Q: How does a small protein grip a site where greasy helical side chains lie among charged residues and polar loops? That is the problem posed by this bacterial CobQ/CobB/MinD/ParA nucleotide binding domain-containing protein.

Target: MKNKKIVFANQKGGVGKSTLCILFANYLAAKGKDVCIIDTDLQKTILMQRRKDKLIYEGEEEPYNVQDFDVTDVETMQTLVDSASQVEGYVLFDSPGNISEDGLAPLFVGADYIVCPYEYEDKALDSTGVFVQVLNVLREHNPQMNAQLFFVPNRIDPRIGTAEEQEMWRRTDEVFGNFGRVTPVVNSRATLKRTNTFELLGTQRDAVKKAFDYMLRRMK

Starting minibinder, 89 residues: MSERERQEIAAIRFLMYVAELILAEETGASEEEKRELREKLGEAARNLGPVAEEALRIAREMEEEARRGNAERARELAKRLAELIRSAD

Folding the sequences together gives this model.
Amino acid sequence: MKNKKIVFANQKGGVGKSTLCILFANYLAAKGKDVCIIDTDLQKTILMQRRKDKLIYEGEEEPYNVQDFDVTDVETMQTLVDSASQVEGYVLFDSPGNISEDGLAPLFVGADYIVCPYEYEDKALDSTGVFVQVLNVLREHNPQMNAQLFFVPNRIDPRIGTAEEQEMWRRTDEVFGNFGRVTPVVNSRATLKRTNTFELLGTQRDAVKKAFDYMLRRMK
Amino acid sequence: MSERERQEIAAIRFLMYVAELILAEETGASEEEKRELREKLGEAARNLGPVAEEALRIAREMEEEARRGNAERARELAKRLAELIRSAD
């Protein structure tokens, strides 16, 4: 089984990346794939969720490991990435929410894929341009780096939107498409707010299937 | 840790704070939040060495152009900033 390291990152802190990371792990587990999560987020969002879920799912076998690491320097993160490269299957990193963490460089350099959720309402086009330049600096210093970038659009409001809003969303996807691959949209419904680390609900699967299948077809 | 690794970390940290500041402008963050980001950006710049002053100037021009809605200019400045930082290795 081939190793794949996937880093979930936001440009804006907090919302979306940890939820998508859990959902992707659940999706992989439901397909019988070997998966683990390494929680390097400063708030340990996924680790805390797993701890709560163990109380609710008492007696059930954990479908995958969730392990935390406190990353405070480049050497520690490099060691973690090297160790993760020896794991068969999918290793999912929930990156630190604070982009000032010193350990981010080895994480991006060592990734096979970087997954960045964005919300249409945020319109983070210029900040995304700077983030792409960060990746370009890293690629120049590290010729072996070949991480592929996925953008996962989501809508906080499930309403269809006006014709003007729909055109803006399409244009946003085009701009992000200049920097990486844009997946089909994920609709942020109430069922995704009830994300847990033991099971993927049918409504959750339906919400993410198109986006996650798009990514998996390109993660060969 | 080698000097090249330290320079890489400093560059990445600085550029990520620039990205956060531009995002704050794009999303209408409070003036207090933006002030805190500018302080962190200044602190990060101290580790850039000789290019620190020019990098800060470019970053602040980027913030202003983003505030004015001049996205093409802000993206041009992002490329120049990245080139400046790369030339300092």
């Amino acid at each position: 089984m081939k190793n794949k390291k996937i880093v979930f990152a936001n440009q804006k802190g907090g919302v979306g990346k940890s939820t998508l990371c859990i959902l992707f792990a659940n999706y992989l587990a439901a397909k019988g794939k070997d998966v683990c999560i390494i929680d390097t987020d400063l708030q340990k969002t996924i680790l805390m969720q797993r701890r709560k879920d163990k109380l609710i799912y008492e007696g059930e076998e954990e479908p995958y490991n969730v392990q935390d690491f406190d990353v405070t320097d480049v050497e520690t993160m490099q060691t973690l990435v090297d160790s993760a490269s020896q794991v068969e299957g999918y290793v999912l990193f929930d990156s630190p929410g604070n982009i000032s963490e010193d350990g981010l460089a080895p994480l991006f350099v060592g990734a096979d894929y970087i997954v960045c959720p964005y919300e249409y309402e945020d319109k983070a086009l210029d900040s995304t341009g700077v983030f792409v330049q960060v990746l370009n600096v890293l690629r120049e210093h590290n010729p072996q780096m070949n991480a592929q970038l996925f953008f996962v659009p989501n809508r906080i409001d499930p309403r269809i939107g006006t014709a003007e809003e729909q055109e803006m969303w399409r244009r946003t996807d085009e701009v992000f498409g200049n920097f990486g691959r844009v997946t089909p949209v994920v609709n942020s419904r109430a069922t995704l707010k009830r994300t847990n680390t033991f099971e993927l609900l049918g409504t959750q699967r339906d919400a993410v299937k198109k986006a996650f299948d798009y990514m998996l077809r390109r993660m060969k | 840790m080698s000097e090249r690794e330290r320079q890489e970390i400093a560059a990445i940290r600085f550029l990520m704070y620039v990205a956060e500041l531009i995002l704050a402008e794009e999303t209408g963050a409070s003036e207090e939040e933006k002030r805190e980001l500018r302080e962190k950006l200044g602190e990060a710049a101290r580790n850039l060495g000789p290019v620190a002053e020019e990098a800060l100037r470019i970053a602040r021009e980027m913030e202003e152009e983003a505030r004015r809605g001049n996205a093409e200019r802000a993206r041009e400045l992002a490329k120049r900033l990245a080139e400046l930082i790369r030339s300092a290795d």

A: It has to cover nonpolar surface without crowding it, and offer partners to any polar groups it takes out of water. All structures and binding changes here are computed predictions, unconfirmed by measurement. Each round tests a binder mutation against the parent sequence, meaning the best design so far.

Q: How should M16F, in helix 1, rank against the starting design?

A: Below it in predicted binding. A rigid ring replaces a flexible chain, but neither design can be placed reliably on the target, so contacts offer no explanation.

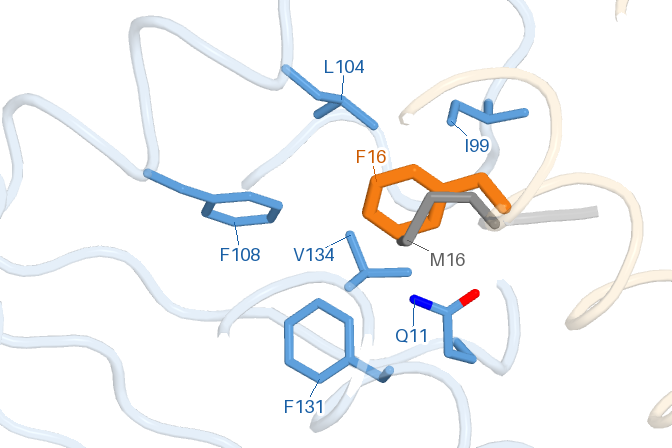
M16F, with the old side chain in gray, the new one in orange, and target residues including F108, F131 and V134 in blue. Here and below, any dashes link polar atoms that lie close in one sampled model; the text follows the consensus of the predictions, so the two can differ.

Q: How would Y17L, next door, change the interaction?

A: It likely wouldn't, by prediction. The tyrosine's placement is uncertain, and the leucine finds no lasting partner on the target. Y17 stays.

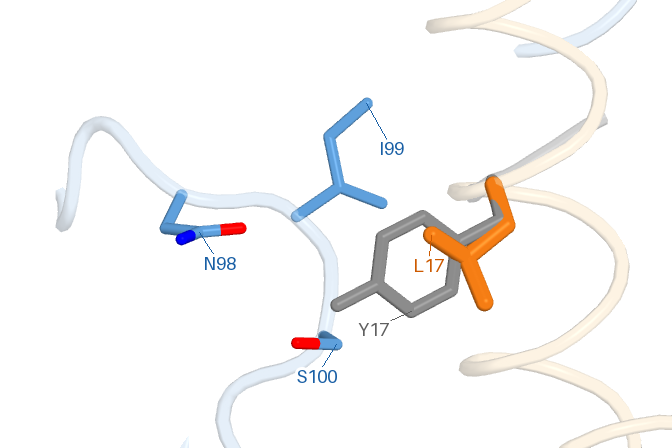
Y17L with target residues N98, I99 and S100.

Q: Evaluate R4Y, early in helix 1: better binder, worse or equivalent?

A: Equivalent, as modelled, so R4 stays. A positive charge gives way to an aromatic ring, with no dependable binding geometry for either.

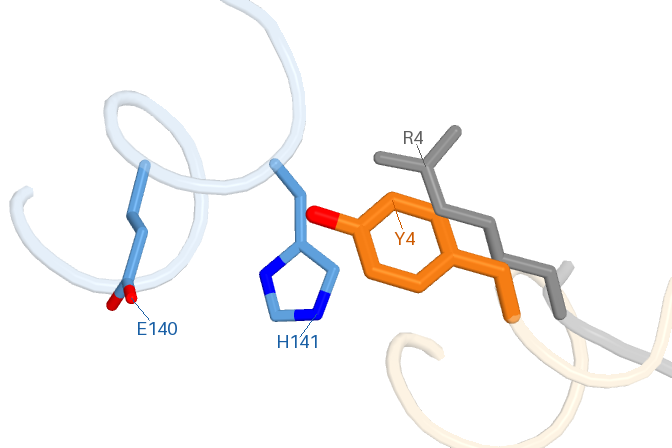
R4Y with target residues E140 and H141.

Q: Before I order E26L, late in that helix, does it hurt binding?

A: Yes, predicted binding suffers. Leucine cannot accept hydrogen bonds through its side chain as glutamate can, which may matter, though both complexes are too uncertain to tell.

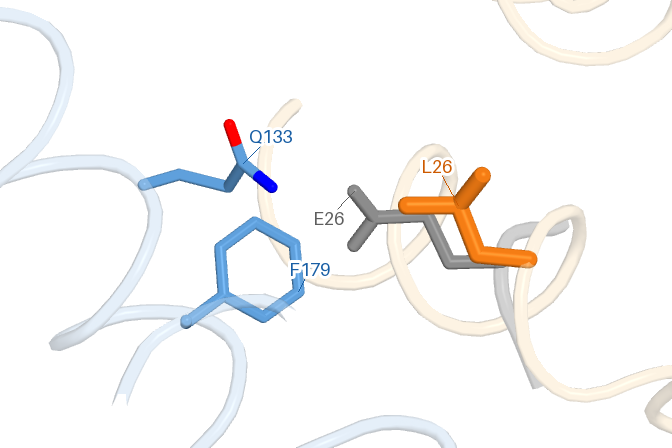
E26L with target residues Q133 and F179, the old binder overlaid on the new pose.

Q: Where does the adjacent T27Q rank?

A: Above the parent sequence in predicted binding, and it is carried forward. The threonine version has no settled placement, whereas Q27 hydrogen-bonds to the backbone of target K123. The longer polar side chain plausibly reaches that loop more easily.

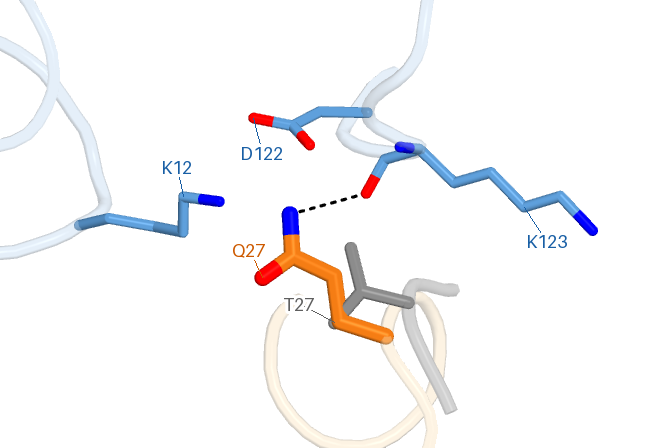
T27Q with target residues K12, D122 and K123.

Q: What would A66V, in helix 3, do to the interaction?

A: It is expected to strengthen it, and V66 is kept. Alanine only grazes target D126, while valine rests against it. The added bulk may fill a gap, although binder A74 loses contact with target D126, and binder A78 with target V130.

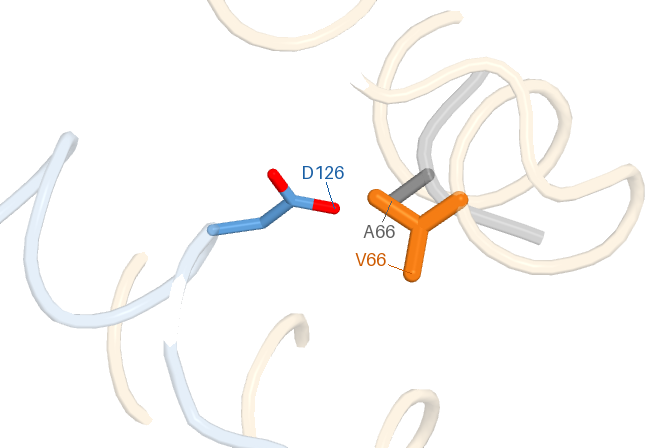
A66V with target residue D126.

Q: Is I22L, in helix 1, better, worse or equivalent?

A: A far worse binder, by prediction. Both isomers lie against target D126 and S127, so the contacts don't explain the drop. Isoleucine branches closer to the backbone, and that shape may fit better.

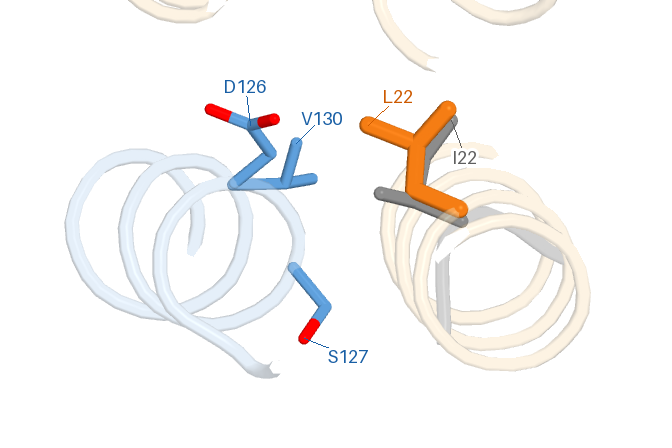
I22L with target residues D126, S127 and V130.

Q: Does E8Y, also in helix 1, hurt binding?

A: No, it is computed to be essentially neutral, and E8 stays. Either residue leans on target L138 and H141 and hydrogen-bonds to N142, suggesting that the charge is dispensable here.

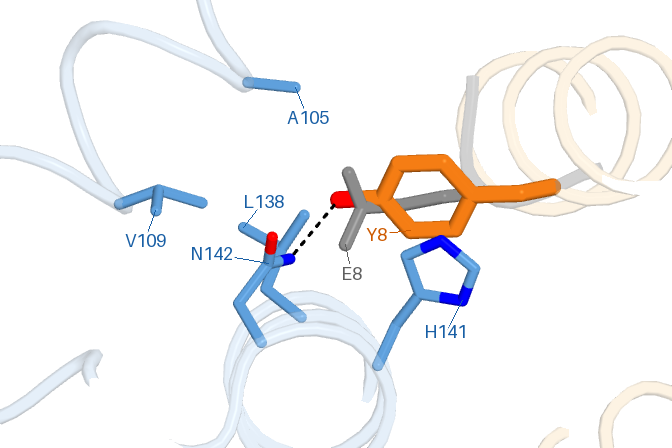
E8Y with target residues including L138, H141 and N142.

Q: How does I12F, one turn along, rank against the parent sequence?

A: Far above it in predicted binding, so F12 is adopted. Isoleucine touches target V134, V137 and L138. Phenylalanine gives up V137, keeps the others and adds L104, A105 and F108. Its broad ring probably fills a hydrophobic hollow between target helices. Elsewhere, binder R75 gains contact with target F179, and binder A78 with target V130.

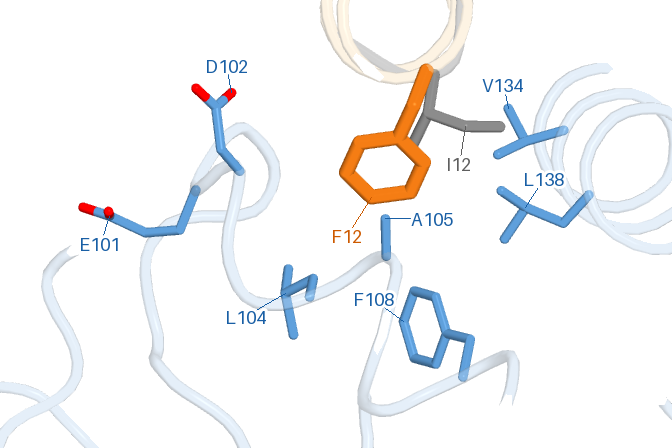
I12F with target residues including L104, A105, F108, V134 and L138.

Q: How would Y17L change the interaction in this new background?

A: Probably not at all, according to the prediction. Both residues touch target S100, but leucine lacks tyrosine's hydrogen bond to it, and binder R75 leaves target F179. Neither interaction seems decisive, and Y17 remains.

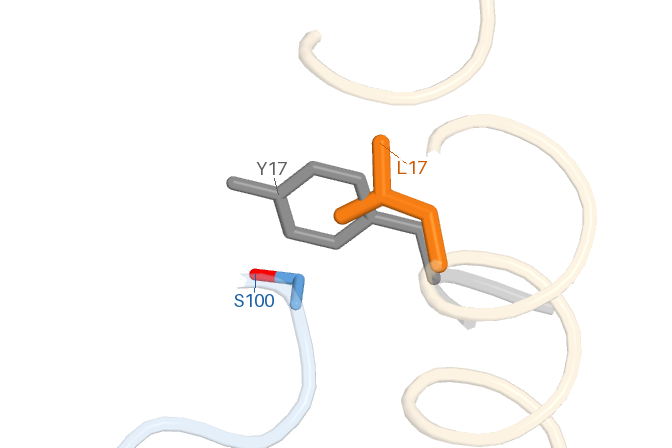
Y17L with target residue S100.

Q: Evaluate Q27D: better, worse or equivalent?

A: A better binder, as modelled, and the new parent sequence. Q27 by now touches and hydrogen-bonds to target K12, besides bonding to the K123 backbone. Aspartate stays against K12 and trades those bonds for a salt bridge with it. That attraction apparently outweighs the nearby negative charge of target D122.

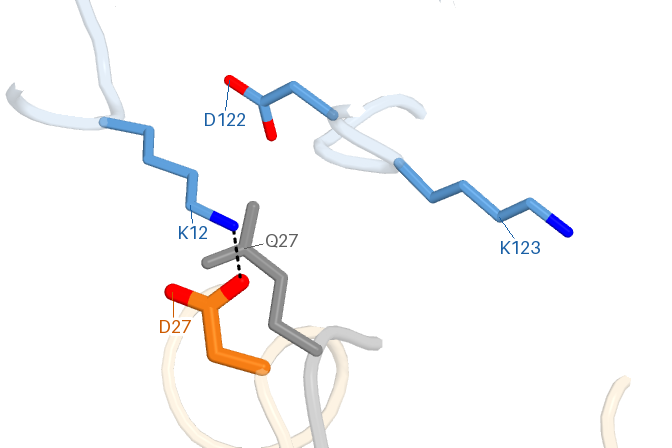
Q27D with target residues K12, D122 and K123.

Q: Before D27L goes on the order sheet, does it cost any binding?

A: Yes, predicted binding weakens, so D27 stays. Leucine still touches target K12 but cannot pair with its charge, the likely reason. Binder F12 also loses a contact with target D102, while binder Y17 gains a backbone hydrogen bond with target S100.

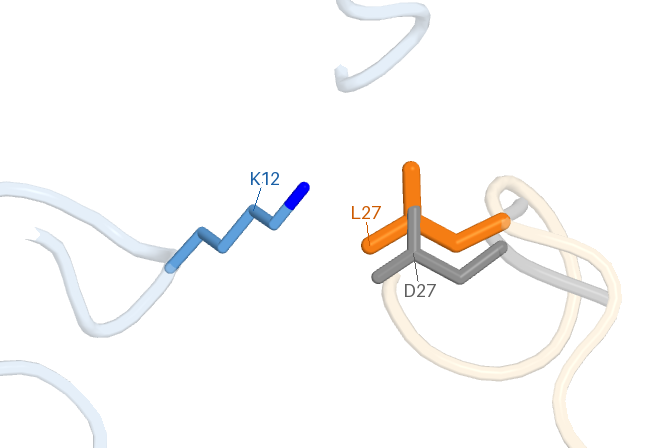
D27L with target residue K12.

Q: Where should I22R be ranked?

A: Far below the parent sequence, by prediction. Isoleucine sits against target D126 and S127, but with arginine the binder has no trustworthy placement. A nearby aspartate might seem to invite a positive charge, yet this round and I22L together suggest that shape matters more.

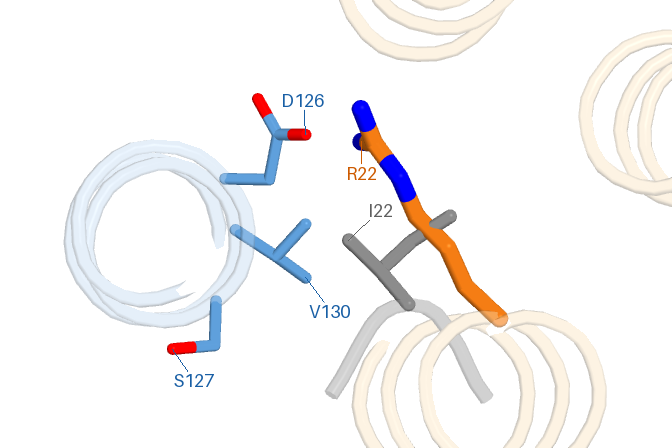
I22R with target residues D126, S127 and V130.

Q: How would A19L, in helix 1, affect the interaction?

A: It is predicted to weaken it. Alanine touches target V130, and leucine also reaches N98, S127 and F131. Binder M16 and L23 pick up target N98, but M16 loses target F131, and binder E26 loses both its hydrogen bond to the target L125 backbone and its packing against D126. The bulk seems to displace useful neighbours.

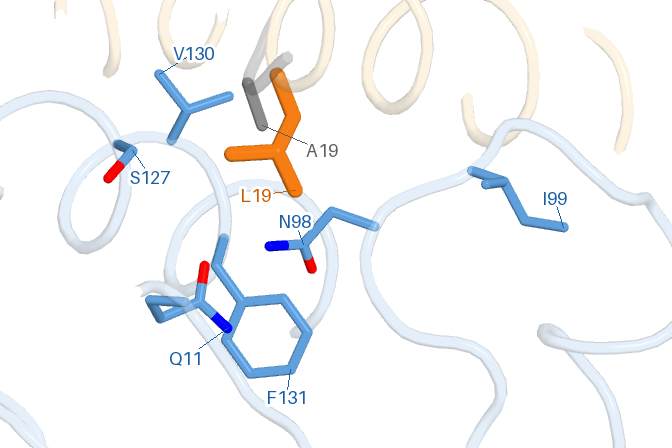
A19L with target residues including N98, S127, V130 and F131.

Q: Is K79M, in helix 4, better, worse or equivalent?

A: A worse binder, as computed. Both side chains merely brush target Q133. Binder R4 gains a hydrogen bond to the target E140 backbone, while binder D27 stops packing against target K12. The cause may be indirect, since the local contacts don't reveal it.

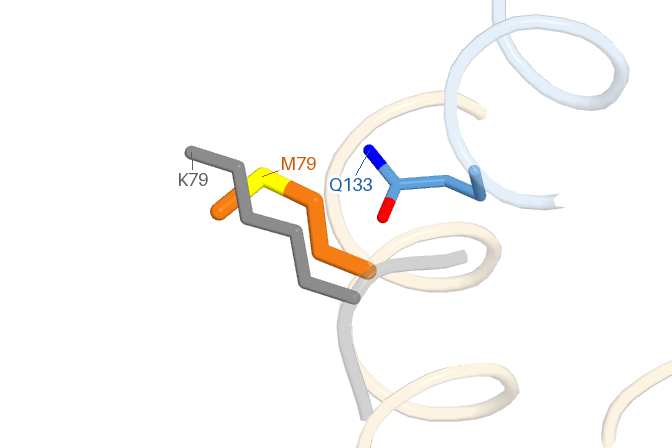
K79M with target residue Q133.

Q: If I order its neighbour A78Y, does binding suffer?

A: Yes, severely, in the prediction. Alanine skims target V130 and Q133, whereas tyrosine presses on both and on L125, and the binder shifts. Binder R13, M16 and E20 gain contacts with target D102, V130 and N98, respectively. However, binder F12 loses target D102 and A105, and M16 loses target F131. The ring probably levers helix 1 out of its seat.

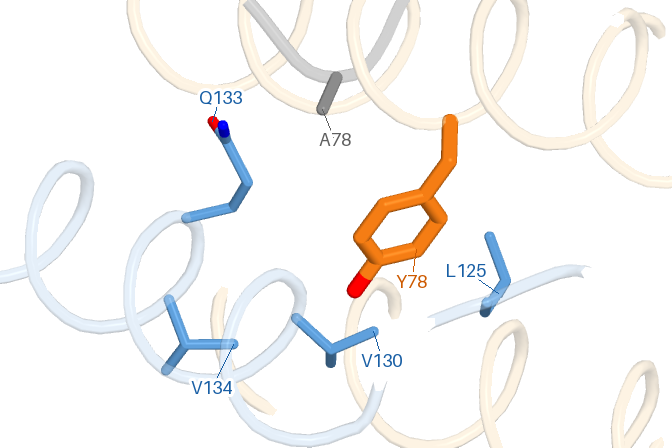
A78Y with target residues L125, V130, Q133 and V134.

Q: Which design ranks highest overall?

A: The one carrying I12F, T27D and A66V, which is predicted to bind far better than the start.

Its sequence: MSERERQEIAAFRFLMYVAELILAEEDGASEEEKRELREKLGEAARNLGPVAEEALRIAREMEEEVRRGNAERARELAKRLAELIRSAD

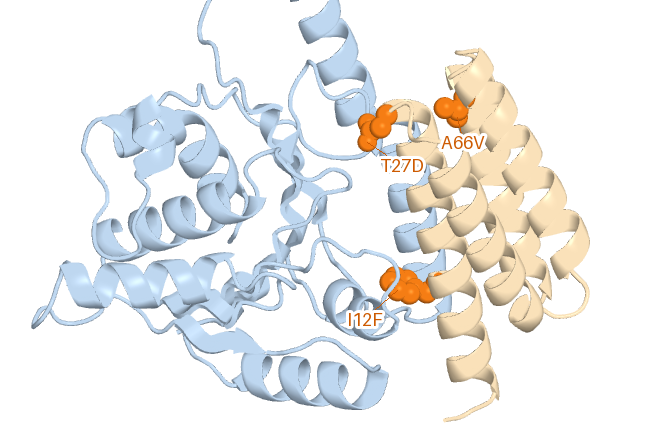
The whole final complex, with the target pale blue, the binder pale orange and side chains that differ from the start as orange spheres.

Q: What does this target want from a binder?

A: The predictions favor an interface carried by helix 1, with a hydrophobic middle and polar ends. An aromatic F12 fits among target L104, F108, V134 and L138, flanked by binder L15 and M16. Isoleucine suits position 22, aspartate at 27 pairs with target K12, and valine at 66 adds support against target D126.

In the final model, binder E26 hydrogen-bonds to the target backbone from L125 to S127, and binder R13 forms a salt bridge with target D102, though no round tests R13. Positions 4, 8 and 17 tolerate the replacements tried.

The predictions argue against leucine at polar positions 26 and 27, leucine or arginine at 22, phenylalanine at 16 and methionine at 79. They also favor keeping 19 and 78 small, since extra bulk there appears to add contacts at the expense of better ones.